# Fitting a nanobody to an ASCH domain

The target is an ASCH domain-containing protein from an unclassified Streptomyces.

Target sequence: MNSQSLYFHPDYLDAVRAGRKTTTVRFRDPVEAGPVSLVFELDEEVVLPGVVTQVTEKTVARLSDVDARADGFRDLAELHDRLRYHYPDIGPADTITVVHFRPVR

Starting nanobody, numbered sequentially along the chain: QVKLQESGGGLVQPGGSLRLSCASSVPISNFDIMGWYRQAPGKQRELVAGITDDGVPFYADSVKGRFTISRDDAKNTVFLQMNSLTTEDTAVYYCNALIYLDDETLEYWGQGTQVTVSS

Structure prediction before any mutation:
Amino acid sequence: MNSQSLYFHPDYLDAVRAGRKTTTVRFRDPVEAGPVSLVFELDEEVVLPGVVTQVTEKTVARLSDVDARADGFRDLAELHDRLRYHYPDIGPADTITVVHFRPVR
Amino acid sequence: QVKLQESGGGLVQPGGSLRLSCASSVPISNFDIMGWYRQAPGKQRELVAGITDDGVPFYADSVKGRFTISRDDAKNTVFLQMNSLTTEDTAVYYCNALIYLDDETLEYWGQGTQVTVSS
């Protein structure tokens, strides 16, 4: 059975392992609850087993500092900068998905 | 050698409730994830609910708010409480358990229990 994969920039590996990054914000990228491979694109690919525990939706305008810290950032300004880097056309009225996840063991 | 045995399925009217049990032949603390999948005729097997070894539940969108998964480590059993059932919940329900090893994932399935929601 093929499990779902979530791909991450390698800079997030330590934060995910440490439990500092427990969400990932996605735009136009459907994600379902359940088992998942957490894939980090280092020189050699690192794969951690994980689980998506909850998937919620909100608009970009409704993101908060709490959301940003769960996503592994210092504050909302940093999260906004990263969203615009990954999704240059994203705006405050756009719906995003907050994917709650964690490594398993 | 690991055996998962489901029970509690049956025929129920719409709006009714059922509770499924999955008994494990080994301690359920051995598994990283346990859960329930279902398969209706002509459809792919789909996640219903799961629970991690430390007790964090997760649910498919179609069952959120109606179904509750729980675990009882002392009884080596995982439960699925199913409330507000509709005909779309009719399926064979399978217990599933996962163990993650360094180089492979071990996966175990029960034989399934039929749930039929029909007026």

All structures and outcomes here are computed, not measured.

## The binding loops and the target's two ends

Problem: Classify the predicted effect on affinity of changing binder Asp32 to Leu, Tyr100 to Trp and Glu107 to Ile: enhancing, neutral or detrimental?

Solution: Detrimental. Leu32 lies against target Pro49 and Val104 but loses Asp32's salt bridge to target Arg105, a likely cost. Trp100 keeps target Pro49 and trades Val104 for Val47, while Ile107 loses a faint touch on target Met1. The parent sequence, meaning the best design so far, remains the starting one.

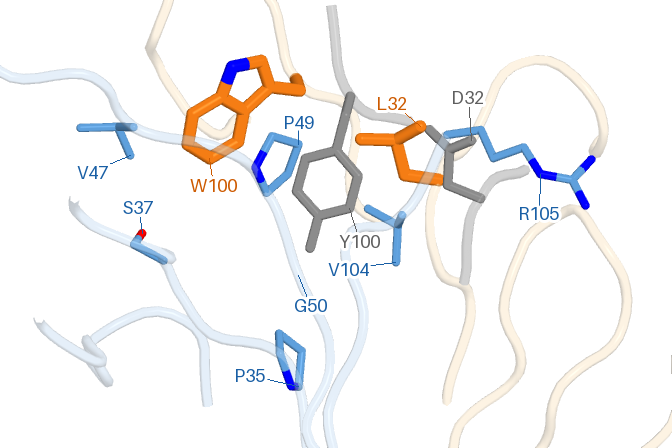
Binder Tyr100 to Trp and Asp32 to Leu near target Pro49, Val104 and Arg105, with old side chains gray, new ones orange and target residues blue. Only one of the repeated predictions is pictured each time, with dashes for its possible hydrogen bonds; only those that persist from model to model count as bonds in the text.

Problem: How does predicted binding shift, if at all, with binder Phe31 to Asn, Ile33 to Val and Tyr100 to Arg?

Solution: It shifts sharply downward. Arg100 hydrogen-bonds to the backbone of target Val104 and Arg105 but leaves Pro49, where the tyrosine rested. Binder Phe58 also loses target Pro35. Lost packing may outweigh the new bonds, though the other two changes, at positions with little or no contact, could contribute.

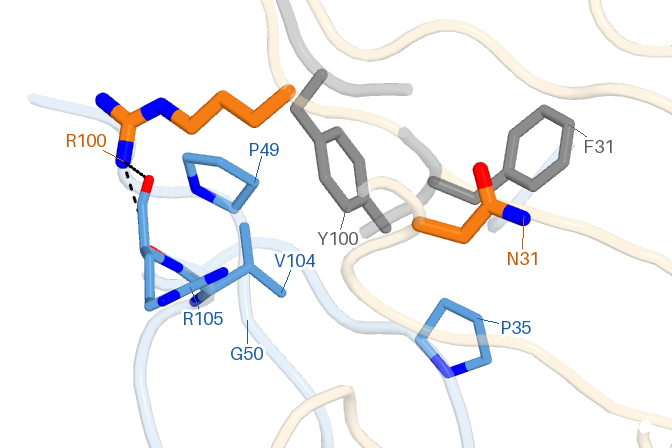
Binder Tyr100 to Arg and Phe31 to Asn, with target Pro49, Val104 and Arg105.

Problem: Claim: binder Ser29 to Thr, Tyr59 to Trp and Glu107 to Val improve predicted binding. Agree or disagree?

Solution: Disagree; it is about equal, and the parent sequence stays. Position 29 still makes no steady contact, while 59 and 107 still only graze target Ala33 and Met1, respectively.

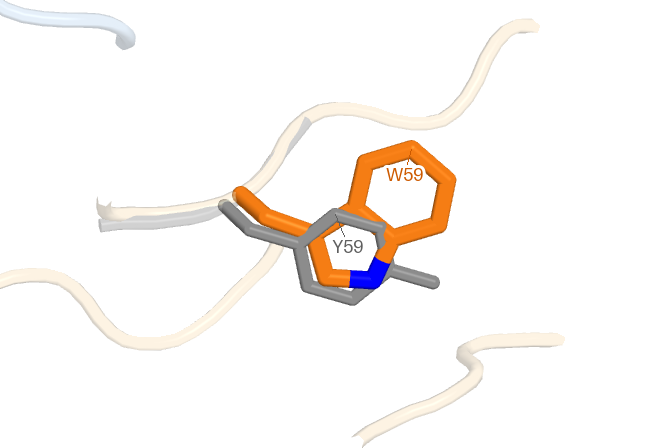
Binder Tyr59 to Trp, with no target residue close enough to draw.

Problem: In predicted binding, is binder Thr105 to Glu an improvement or a regression?

Solution: Neither; it performs on par and is not kept. The threonine has no steady contact, and the longer glutamate only brushes target Met1 and Asn2. Binder Glu107 gains a hydrogen bond to the target's Met1 backbone without evident benefit.

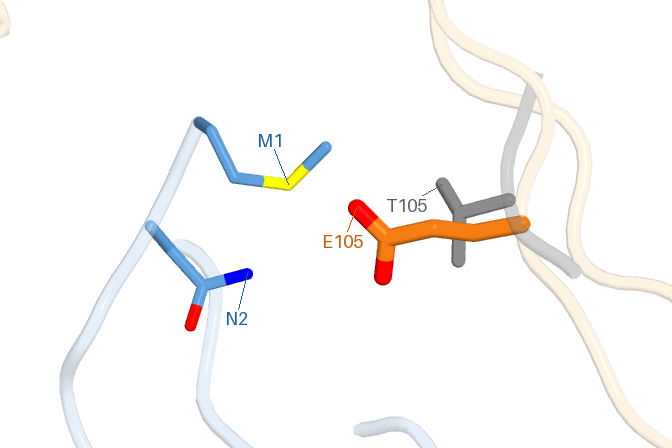
Binder Thr105 to Glu near target Met1 and Asn2.

Problem: Does changing binder Asn30 to Tyr, Asp32 to Asn and Asp54 to Glu reduce predicted affinity?

Solution: Yes, it does. Tyr30 makes no steady contact, and neutral Asn32 loses the salt bridge to target Arg105. Glu54 keeps its charge yet loses the bridge to target Arg102, suggesting that length matters too. A new bridge from binder Asp102 to target Arg105 does not make up the difference.

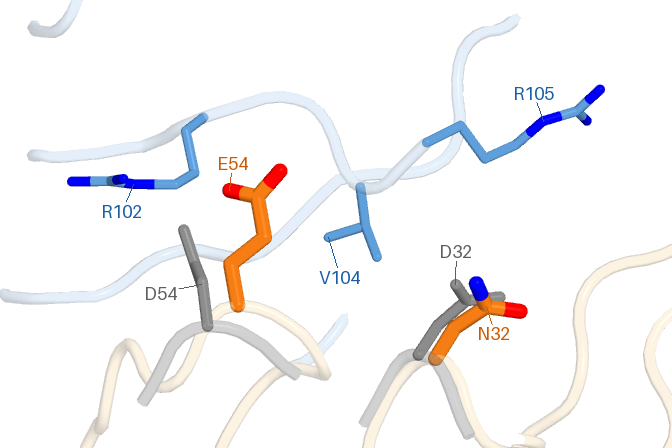
Binder Asp32 to Asn and Asp54 to Glu near target Arg102, Val104 and Arg105.

Problem: Is binder Asn30 to Asp enhancing, neutral or detrimental for predicted affinity?

Solution: Enhancing, so Asp30 joins the parent sequence. Asn30 grazes target Arg105, whereas Asp30 has no steady contact; elsewhere, binder Tyr37 now meets target Met1. Longer-range attraction to the target's arginines is plausible, but direct contacts at position 30 do not explain the gain.

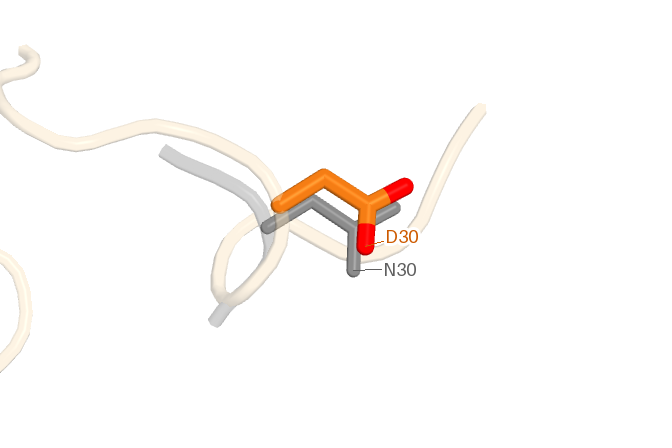
Binder Asn30 to Asp, with no target residue within drawing range.

Problem: Which way, if any, does predicted binding move with binder Asp32 to Arg, Tyr59 to Phe and Glu107 to Asp?

Solution: Far downward. The complex cannot be modelled with confidence, so its contacts are unknown. Placing a positive charge where Asp32 paired with target Arg105 could cause repulsion, though this trial does not isolate that change.

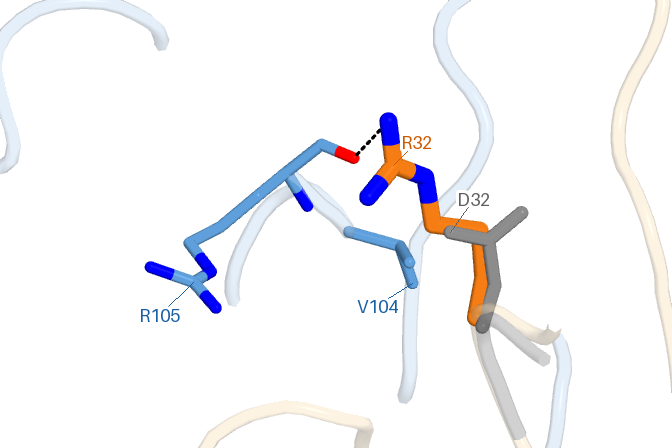
Binder Asp32 to Arg, with target Val104 and Arg105.

## Across the target's strands

Problem: Claim: binder Val56 to Leu, Phe58 to Val and Tyr59 to Glu make a better predicted binder. Agree or disagree?

Solution: Disagree; it is predicted to bind far worse. The Phe58 ring covers target Gly34, Pro35, Val51 and Thr53, whereas the smaller valine reaches only Ala33 and Thr53. Position 56 moves from target Thr53 to Arg102, and 59 stays marginal. Losing the ring is the likeliest cause, though unproven.

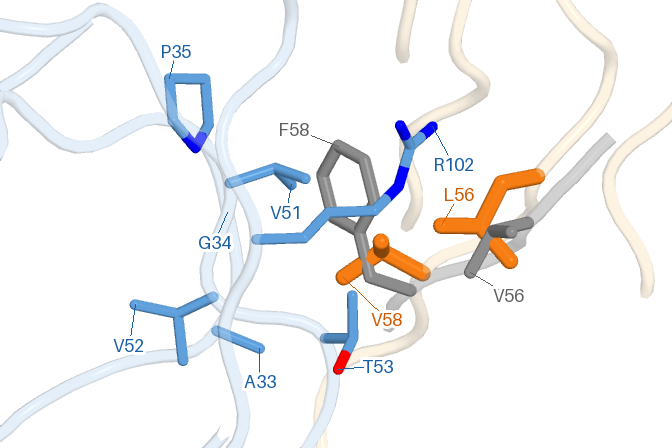
Binder Phe58 to Val and Val56 to Leu near target Pro35, Val51, Thr53 and Arg102.

Problem: Is binder Leu98 to Ile a predicted improvement or regression over the parent sequence?

Solution: Neither, and Leu98 stays. Both side chains rest on target Pro35, which seems to accept either of these equally sized hydrophobic groups.

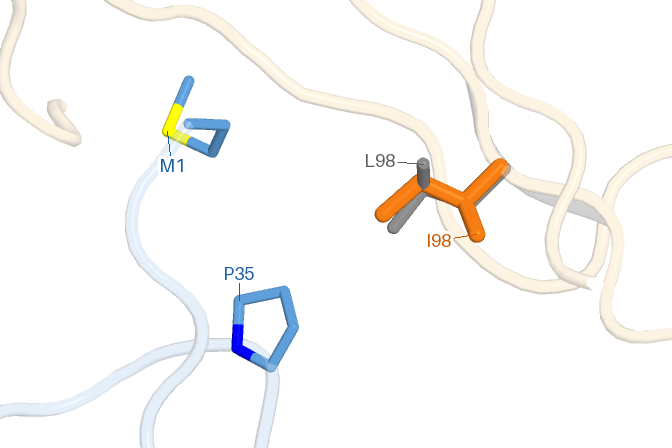
Binder Leu98 to Ile near target Met1 and Pro35.

Problem: Does binder Thr52 to Ser lower the expected affinity?

Solution: Yes, greatly. Threonine lightly touches target Val51 and Arg102, while serine, one methyl group smaller, holds neither. Packing also disappears between binder Asp32 and target Arg105, and between binder Tyr37 and target Met1. The methyl may support the loop's shape, since its own contacts hardly explain so large a loss.

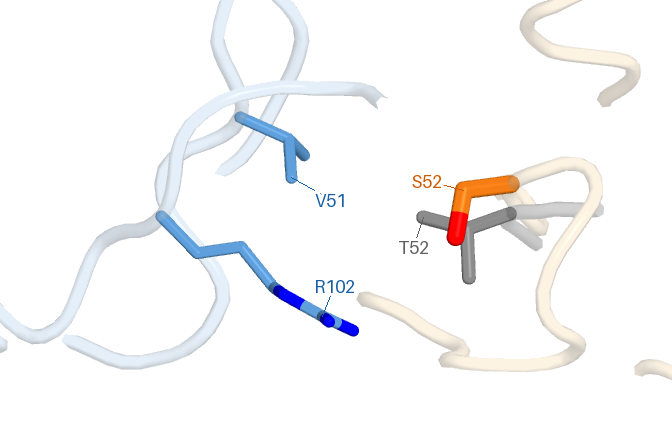
Binder Thr52 to Ser near target Val51 and Arg102.

## The target's arginines and N-terminus

Problem: Classify the predicted effect of binder Asp32 to Ile on affinity: enhancing, neutral or detrimental?

Solution: Detrimental. Isoleucine still sits against target Val104 and Arg105 but cannot form the salt bridge, and binder Tyr100 loses target Val104. As a lone change, this is the clearest evidence that position 32 benefits from charge beyond simple packing.

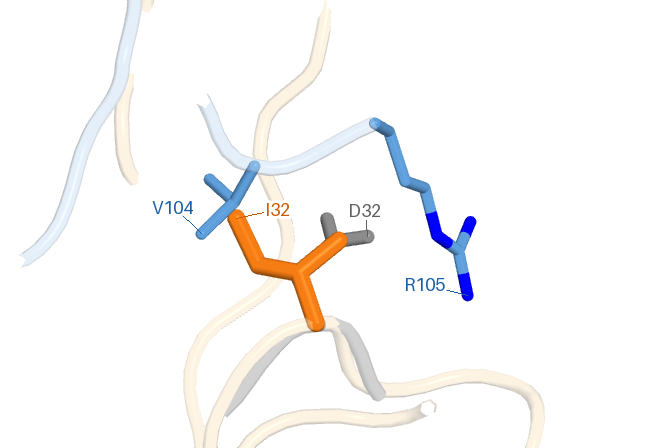
Binder Asp32 to Ile near target Val104 and Arg105.

Problem: How does modelled binding shift, if at all, with binder Glu107 to Phe?

Solution: It shifts downward. Glutamate's light touch on target Met1 disappears, and the ring finds no steady partner. Binder Ile33 gains packing with target Val51, and binder Tyr100 a hydrogen bond to the target's Gly50 backbone, so the contacts leave the decline largely unexplained.

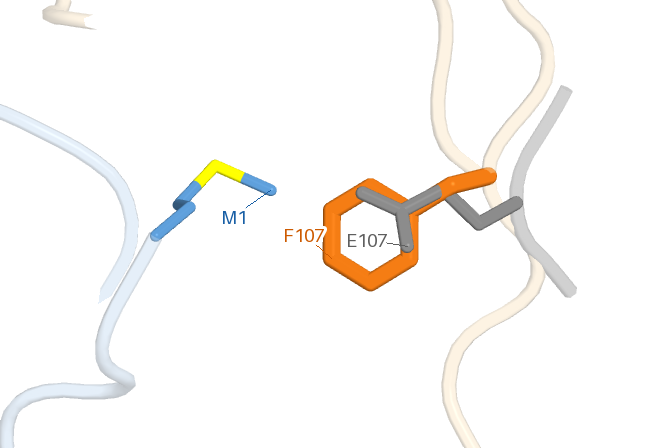
Binder Glu107 to Phe near target Met1.

Problem: Claim: binder Asp54 to Thr strengthens predicted binding. Agree or disagree?

Solution: Disagree; predicted binding weakens. Neutral threonine gives up the salt bridge to target Arg102 and makes no steady contact. Binder Val56 now leans on that arginine, apparently a poor substitute for the charge pair.

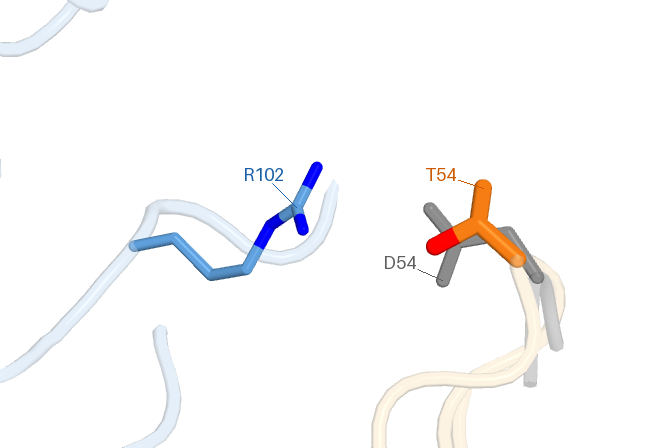
Binder Asp54 to Thr near target Arg102.

Problem: For predicted binding, are binder Ile99 to Glu, Asp102 to Glu and Asp103 to Thr an improvement or a regression?

Solution: Neither; the variant performs on par and is set aside. None of these CDR3 positions holds a target contact before or after, which probably explains the tolerance.

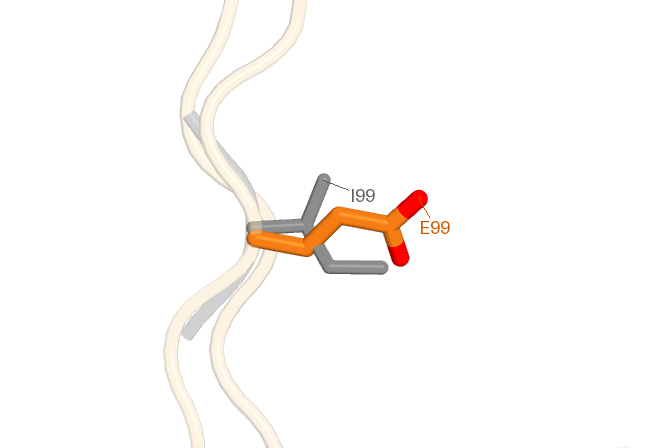
Binder Ile99 to Glu, with no target residue near enough to show.

Problem: Does changing binder Asp53 to Phe, Val56 to Glu and Thr105 to Glu reduce predicted affinity?

Solution: No, it raises it, and all three enter the parent sequence. Phe53 lies against target Val104 and Arg105, where Asp53 had no steady contact. Glu56 keeps valine's contact with target Thr53 and adds a salt bridge to Arg102. Position 105 remains unengaged, so the two CDR2 changes are the likelier contributors, though their shares cannot be separated.

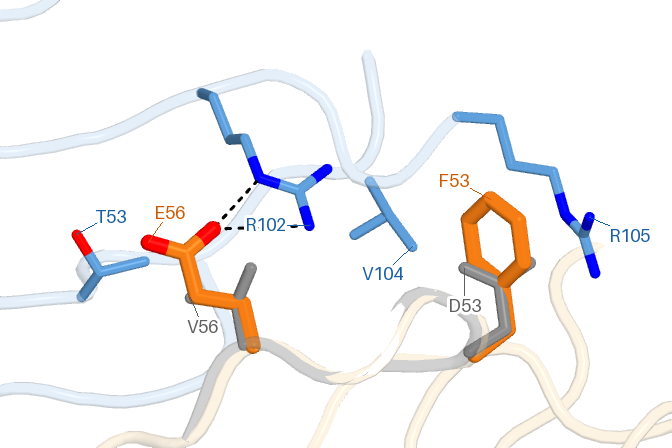
Binder Val56 to Glu and Asp53 to Phe near target Thr53, Arg102, Val104 and Arg105.

Problem: Are binder Tyr100 to Phe, Leu106 to Ala and Glu107 to Trp together enhancing, neutral or detrimental for predicted affinity?

Solution: Enhancing, and all are kept. Phe100 retains target Pro49 and regains Val104, while position 106 stays out of contact. Where Glu107 only grazed target Met1, Trp107 hydrogen-bonds to its backbone and covers both Met1 and Ser3. Binder Glu105 also bonds to the target's Ser3 backbone. Tryptophan has a ring NH that phenylalanine lacks, which may distinguish them at 107, but no single change can take the credit.

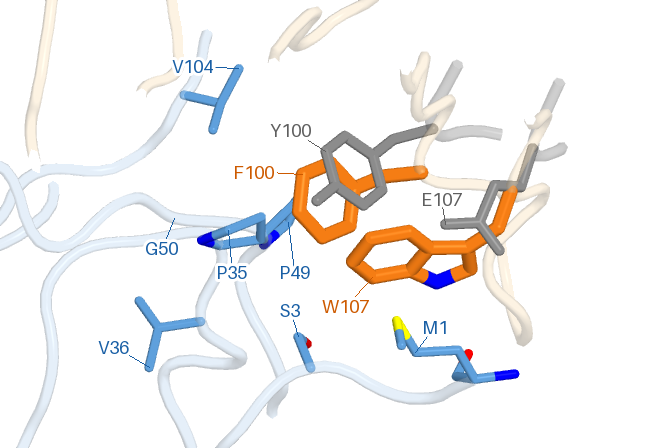
Binder Tyr100 to Phe and Glu107 to Trp near target Met1, Ser3, Pro49 and Val104.

## The whole interface

The best design carries Asp30, Phe53, Glu56, Phe100, Glu105, Ala106 and Trp107. It is predicted to bind far better than the start, with a confidently modelled interface.

Final sequence: QVKLQESGGGLVQPGGSLRLSCASSVPISDFDIMGWYRQAPGKQRELVAGITFDGEPFYADSVKGRFTISRDDAKNTVFLQMNSLTTEDTAVYYCNALIFLDDEEAWYWGQGTQVTVSS

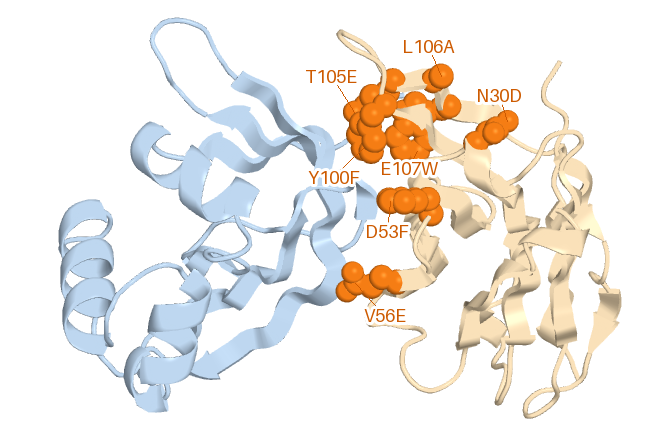
The final complex, with the target pale blue, the binder pale orange and changed side chains as orange spheres.

The predictions favor acids facing the target's arginines: binder Asp32 for Arg105, and binder Asp54 and Glu56 for Arg102. They also favor binder Asp30, and Thr52, which hydrogen-bonds to target Arg102 in the final model.

For packing, they favor aromatic and aliphatic groups. Binder Phe58 spans the target strands around Pro35 and Val51, binder Ile33, Phe53 and Phe100 gather around target Val104, and leucine or isoleucine at binder position 98 covers target Pro35. At the target's N-terminus, the favored design combines packing and hydrogen bonds through binder Glu105 and Trp107.

The predictions disfavor removing the charge at binder positions 32 or 54, trimming Thr52 to serine, or placing phenylalanine at 107. Less certainly, because other changes accompany them, they also argue against shrinking Phe58 or introducing arginine at 32 or 100.